The binder covered a largely nonpolar surface on a pathogenicity island protein from Bacilli, made up of one face of a helix, the long loop that follows it, and a tryptophan from a nearby strand.

Target sequence: MDKEQLKQYMYDYVKEHKEIPIYQLEDLFKELDHDYKGKTSVTHDQDKNIVFWSGWNKLTMYALIELVKEEHLDLVYRSSYVMRYLLDGRVPNLPLAISYPEYEQQTEVPSWLPMLLRVTNKGVE

Starting minibinder, 63 residues: QKTAQEVADELASMLQGNGYKLKITETGKEKIYALRGRKGIAYFHIDKKRDRLTFYVEQLPPQ

Co-folded model of the target and the binder:
């Protein structure tokens, strides 16, 4: 599967499911029989030690990164989102990032910030 | 700025408010919260010296 086909499937999946944790896209990849596993991470543009998710190959992770950069998908943070990941047992082996709103400091060690994905609503009501 | 303990207490409160029961183990150096999730036992661990909160899950075999 090429990256543009994968991006279309990912966008349609997030649109259908409204607001999902990043790991839920793995259910889509399994349905497509898409080999997604690898060692690539998606991180914050301004602090590479803030990790949103990891464990995908480059093709798959860059498909997500491009959807976010092209403003088709949004990554959204709330402190309660960690509960979604924790109860599904889908937590990375990283310390939790303590605060997102006070992001002016450089993070010393790789730290996980739990995000959800939703379709971008800019220009739509 | 919130500490790891404050964040863990907020998470524990949210989980308890949703009906989850937590087992808490604390020593002078660390504190561990354990709860039964869908796929196993979820843990969140406070390293008091480093002020860090981490998570891990122990998968349980099928009953």
């Amino acid at each position: 599967m090429d990256k543009e086909q994968l991006k279309q499937y990912m966008y349609d999946y997030v649109k259908e499911h409204k607001e999902i944790p990043i790991y839920q896209l793995e259910d889509l990849f399994k349905e497509l029989d898409h080999d997604y596993k690898g060692k690539t991470s998606v991180t914050h543009d301004q602090d590479k030690n803030i990790v949103f998710w990891s464990g995908w190959n480059k093709l798959t992770m860059y498909a997500l990164i491009e959807l976010v950069k092209e403003e088709h998908l949004d990554l959204v943070y709330r402190s309660s989102y960690v509960m979604r990941y924790l109860l599904d047992g889908r937590v990375p082996n990283l310390p939790l990032a303590i605060s997102y709103p006070e992001y002016e400091q450089q993070t010393e060690v790789p730290s996980w910030l739990p995000m959800l994905l939703r379709v971008t609503n800019k220009g739509v009501e | 700025q919130k500490t790891a303990q404050e964040v863990a207490d907020e998470l524990a409160s949210m989980l308890q408010g949703n009906g989850y029961k937590l087992k808490i183990t604390e020593t002078g150096k660390e504190k561990i919260y354990a709860l039964r999730g869908r796929k196993g036992i979820a843990y969140f661990h406070i390293d008091k010296k480093r002020d860090r909160l981490t998570f891990y899950v122990e998968q349980l075999p099928p009953q």

The binder's helix and sheet met the target helix around V82, M83, L86 and L87. Its fourth strand ran beside the target loop, where binder L53 and target L96 shared a backbone hydrogen bond. All structures here were predicted by computer, and all outcomes were calculated from their interfaces rather than measured.

## Variant 1: Q1H and G40Q

The binder bearing Q1H and G40Q was predicted to outperform the starting design, and it became the running best. At the binder's N-terminus, Q1 had only grazed target S99 and Q105, whereas H1 rested against E102 and Y103. On the third strand, G40 had made no lasting contact, while Q40 reached target G89 and hydrogen-bonded to the backbone of L87. Either replacement, or both, could have supplied the gain.

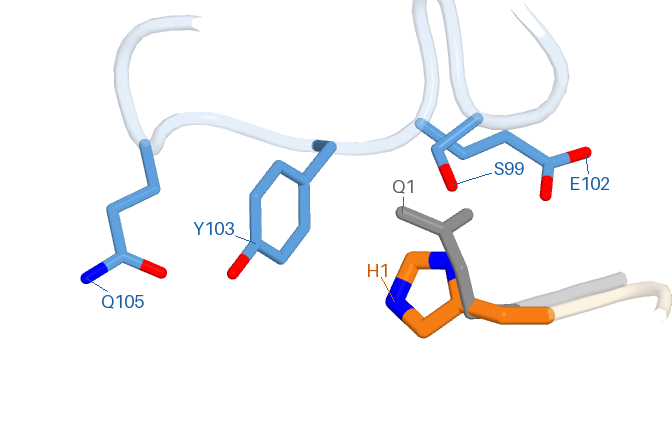
Q1H beside target S99, E102, Y103 and Q105, with the old side chain in gray, the new one in orange and target residues in blue. Only one of the repeated predictions is pictured each time, with dashes for its possible hydrogen bonds; the discussion ignores those that don't recur across predictions.

## Variant 2: F44S

The F44S variant's predicted grip on the target was far looser than before. F44, on the binder's third strand, had lain against target L86, and with serine the binder could not be placed reliably. A small hydroxyl side chain probably could not cover the leucine as the ring had.

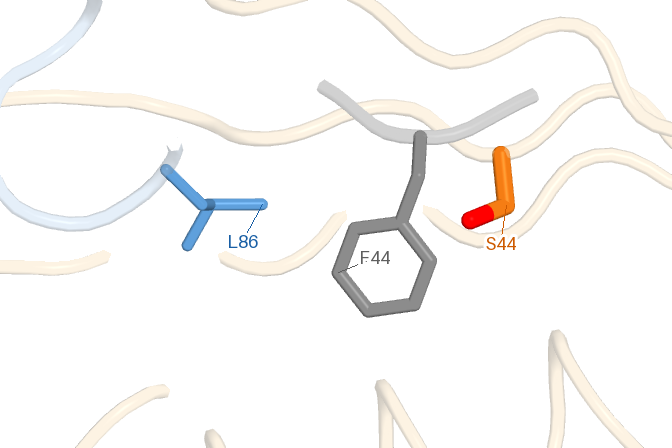
F44S beside target L86.

## Variant 3: F44W and T54I

Combining F44W with T54I led to a large loss of predicted affinity. Binder F44 had touched target L86, and T54, on the fourth strand, had touched P95. The new complex was too uncertain to interpret. Tryptophan may have been too bulky, but its effect could not be separated from that of isoleucine.

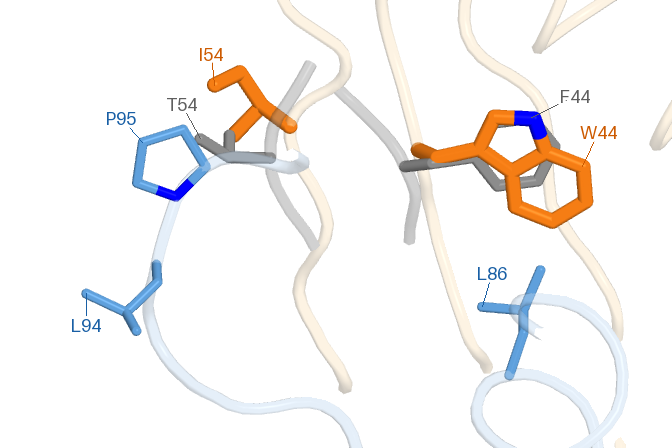
F44W and T54I with target L86, L94 and P95.

## Variant 4: L15K

Following L15K, the modelled complex was far less stable. L15, in the binder's helix, had nestled against target M83 and L87, and the lysine variant found no convincing position. A charge was presumably costly between these nonpolar side chains.

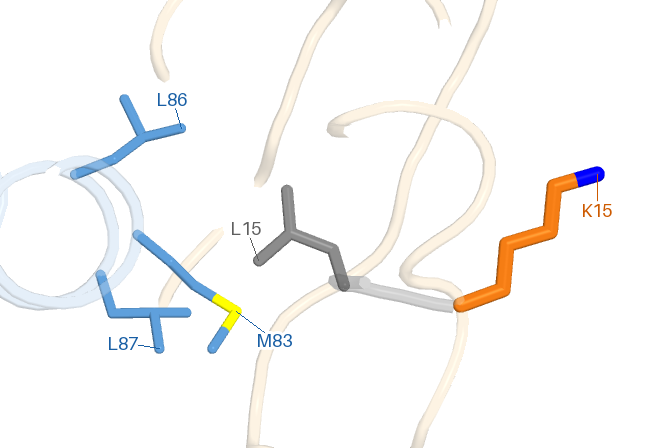
L15K, laid onto the earlier design's pose, with target M83, L86 and L87.

## Variant 5: L15H

For the L15H variant, binding was predicted to deteriorate sharply. Again, no dependable arrangement replaced the leucine's contacts with target M83 and L87. Histidine is mostly uncharged but still polar, so the two replacements together suggested a need for a hydrophobic side chain here.

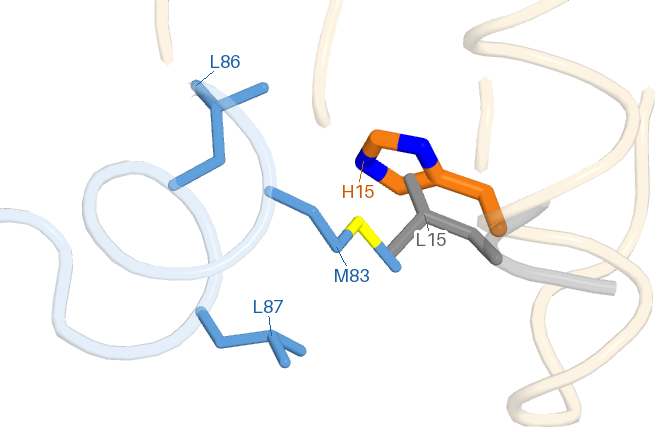
L15H with target M83, L86 and L87.

## Variant 6: L11M

The binder bearing L11M underperformed the running best in the predictions. From the binder's helix, L11 had reached target V82, M83 and L86, but methionine kept only V82 and M83. Binder M14 also lost target S80, and Q40 lost its hydrogen bond to target L87. Branched leucine may have seated the helix better than a flexible, unbranched chain.

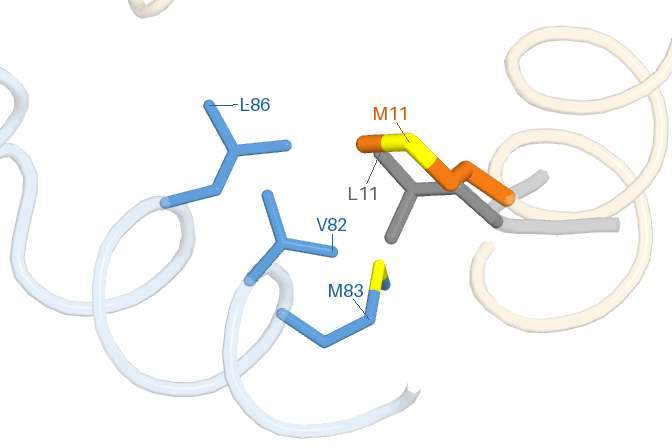
L11M with target V82, M83 and L86.

## Variant 7: L11F

The L11F variant's computed hold on the target was much looser than that of the running best. Leucine had fitted against target V82, M83 and L86, whereas phenylalanine left the binder's placement unresolved. Since methionine and phenylalanine are both nonpolar, this site appeared to select for shape as well as hydrophobicity.

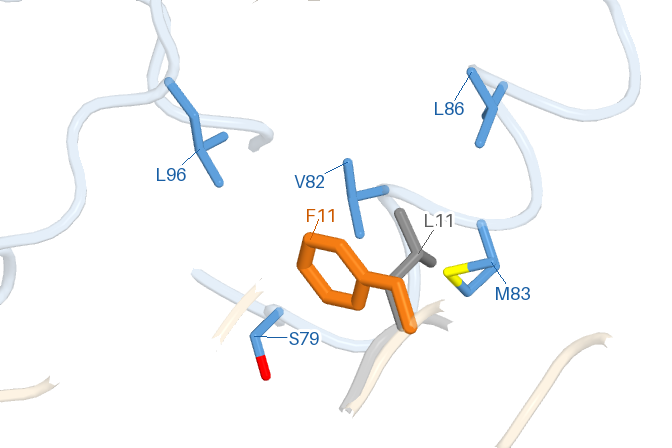
L11F among target S79, V82, M83, L86 and L96.

## Variant 8: H1N

H1N brought a loss of predicted affinity. Binder H1 had leaned on target E102 and Y103, while asparagine made no persistent contact. The imidazole ring probably offered a better surface than the short amide, which suggested that histidine had contributed to the first variant's gain.

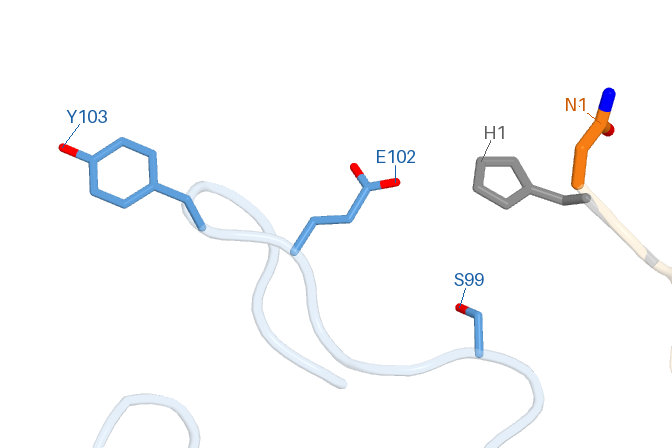
H1N with target S99, E102 and Y103.

## Variant 9: K2T and F55Y

Following K2T and F55Y, the complex was predicted to be far less stable. Binder K2 had merely brushed target I98, but F55, on the fourth strand, had sat among target V82, L86, V91, L96 and W112. No trustworthy structure emerged for the variant. Burying a hydroxyl in that nonpolar pocket was a plausible cause, although K2T could not be excluded.

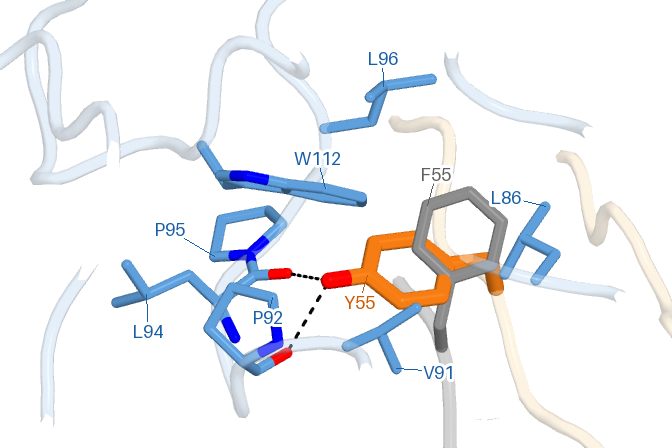
F55Y among target L86, V91, P92, L94, P95, L96 and W112.

## Variant 10: Y56K

For the Y56K variant, predicted binding improved greatly, and it became the running best. On the binder's fourth strand, Y56 had only skimmed target N93, and lysine had no consistent partner in this model. Binder Q40 lost its contacts with target L87 and G89, and F55 lost target L86. The contacts therefore did not explain the gain.

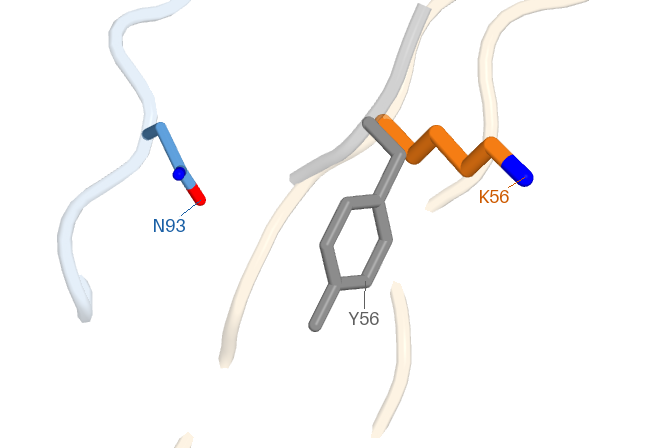
Y56K near target N93.

## Variant 11: V7I and F55W

The binder bearing V7I and F55W was predicted to fall far short of the running best. V7, in the binder's helix, had met target I98, while F55 had occupied the pocket of target V82, V91, L96 and W112. With both enlarged, the binder had no well-defined position. Crowding was a reasonable inference, but neither replacement was tested alone.

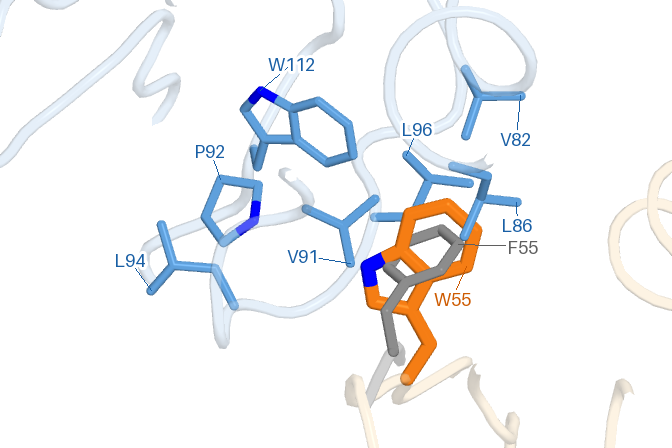
F55W among target V82, L86, V91, P92, L94, L96 and W112.

## Variant 12: L35E

The L35E variant's modelled grip was far looser than before. L35, on the binder's second strand, had touched target L86, whereas glutamate did not engage the target. Binder V7, M14 and A42 lost target I98, S80 and L86, respectively, although N18 gained L87 and F55 regained L86. A carboxylate beside this nonpolar patch probably unsettled the wider fit.

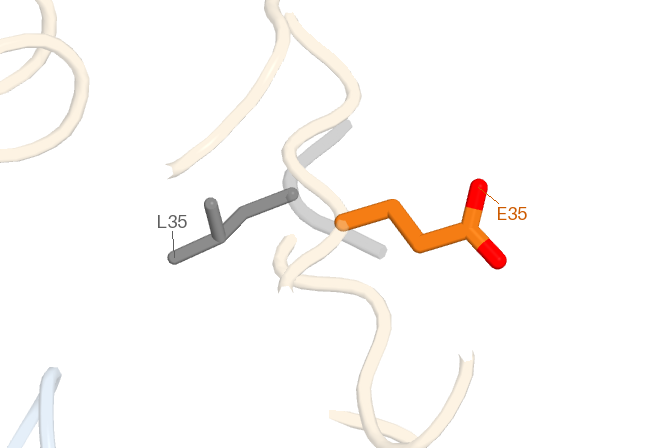
L35E, with the old binder laid onto the new pose and no target residue near enough to be drawn.

## Variant 13: A42I

A42I gave a large gain in predicted affinity and was carried into the running best. Both alanine and isoleucine contacted target L86 from the binder's third strand, but the larger side chain probably filled the space more completely. Binder Q40 now hydrogen-bonded to the backbone of target L86 and L87, and N18 met L87. Meanwhile binder L15 and Y20 lost L87 and M14 lost S80, so the benefit may also have involved a resettling along the target helix.

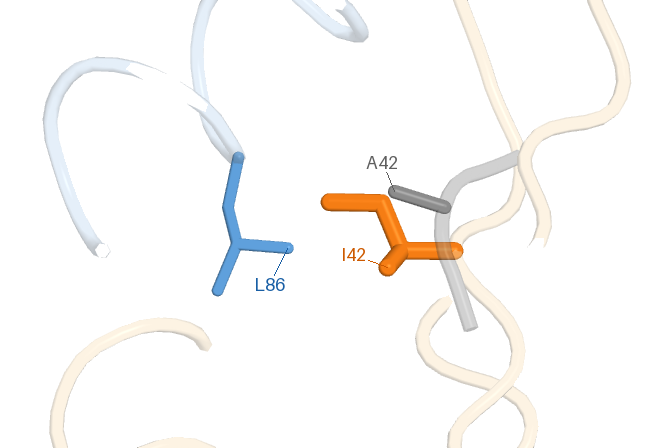
A42I beside target L86.

## Variant 14: T3M and Q59N

Following T3M and Q59N, the modelled complex was about equally stable, and neither replacement was kept. T3, near the binder's N-terminus, and Q59, on its fourth strand, had made only glancing contact with target I98 and G89, respectively. Neither successor held a contact, although binder L15 regained target L87. Both positions seemed peripheral.

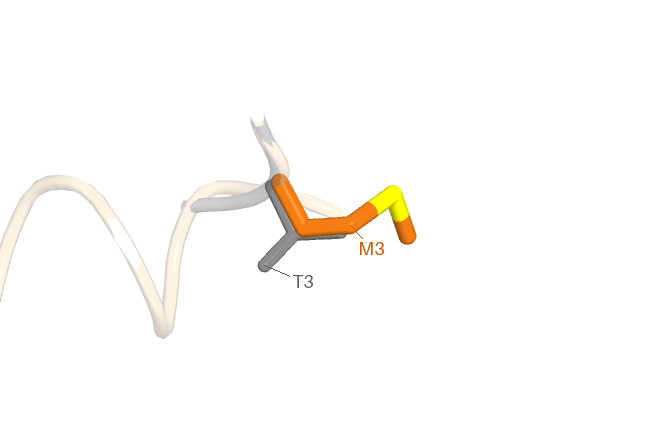
T3M, with no target residue near enough to be drawn.

## Variant 15: Q40F

For the Q40F variant, binding was expected to persist essentially unchanged, and glutamine stayed. Binder Q40 had hydrogen-bonded to the backbone of target L86 and L87, whereas phenylalanine lay against D88 and G89. The ring's surface contact may have roughly repaid the lost hydrogen bonds.

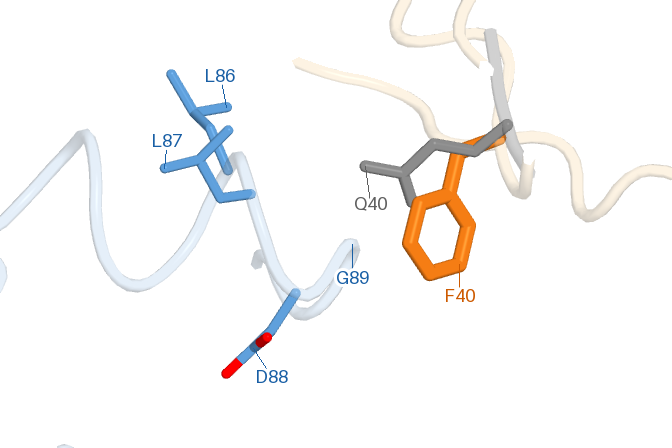
Q40F with target L86, L87, D88 and G89.

## Variant 16: V57S

The binder bearing V57S was predicted to perform like the running best, which was retained. Valine and serine both touched target G89 from the binder's fourth strand. Glycine offers no side chain to bury, which may explain why a small polar residue served as well as a nonpolar one.

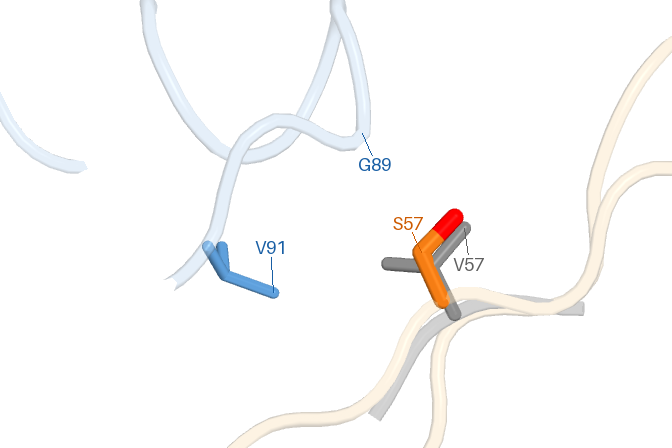
V57S with target G89 and V91.

## The final design and the target's preferences

The best design overall was variant 13, which carried Q1H, G40Q, A42I and Y56K. It was predicted to bind far better than the start, and its interface was modelled with confidence.

Final sequence: HKTAQEVADELASMLQGNGYKLKITETGKEKIYALRGRKQIIYFHIDKKRDRLTFKVEQLPPQ

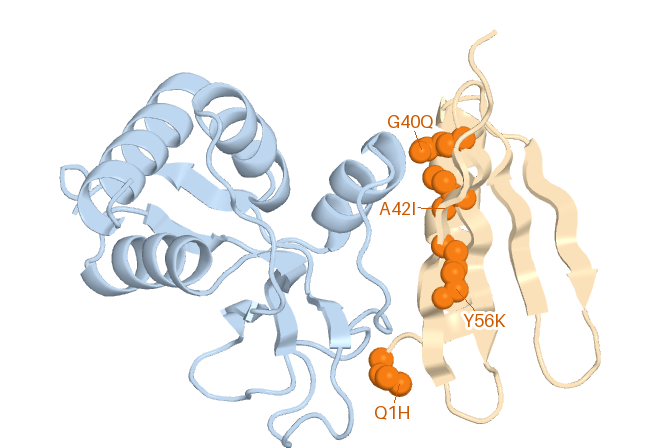
The final complex, with the target in pale blue, the binder in pale orange and the side chains that differ from the start as orange spheres.

The predictions favored closely fitted nonpolar side chains around target V82, M83 and L86: leucine at binder positions 11, 15 and 35, isoleucine over alanine at 42, and phenylalanine at 44. On the fourth strand, binder L53 paired with the backbone of target L96, and F55 filled the pocket beside target W112, although alternatives to F55 were only tried alongside other replacements.

Around this core, the predictions favored histidine at binder position 1, against target Y103, and lysine over tyrosine at 56, which hydrogen-bonded to target N93 in the final model. Position 40 accepted glutamine or phenylalanine, and 57 accepted valine or serine. The changes to avoid were polar or charged residues at 15, 35 and 44, differently shaped hydrophobes at 11 and, less certainly, larger aromatics at 44 and 55.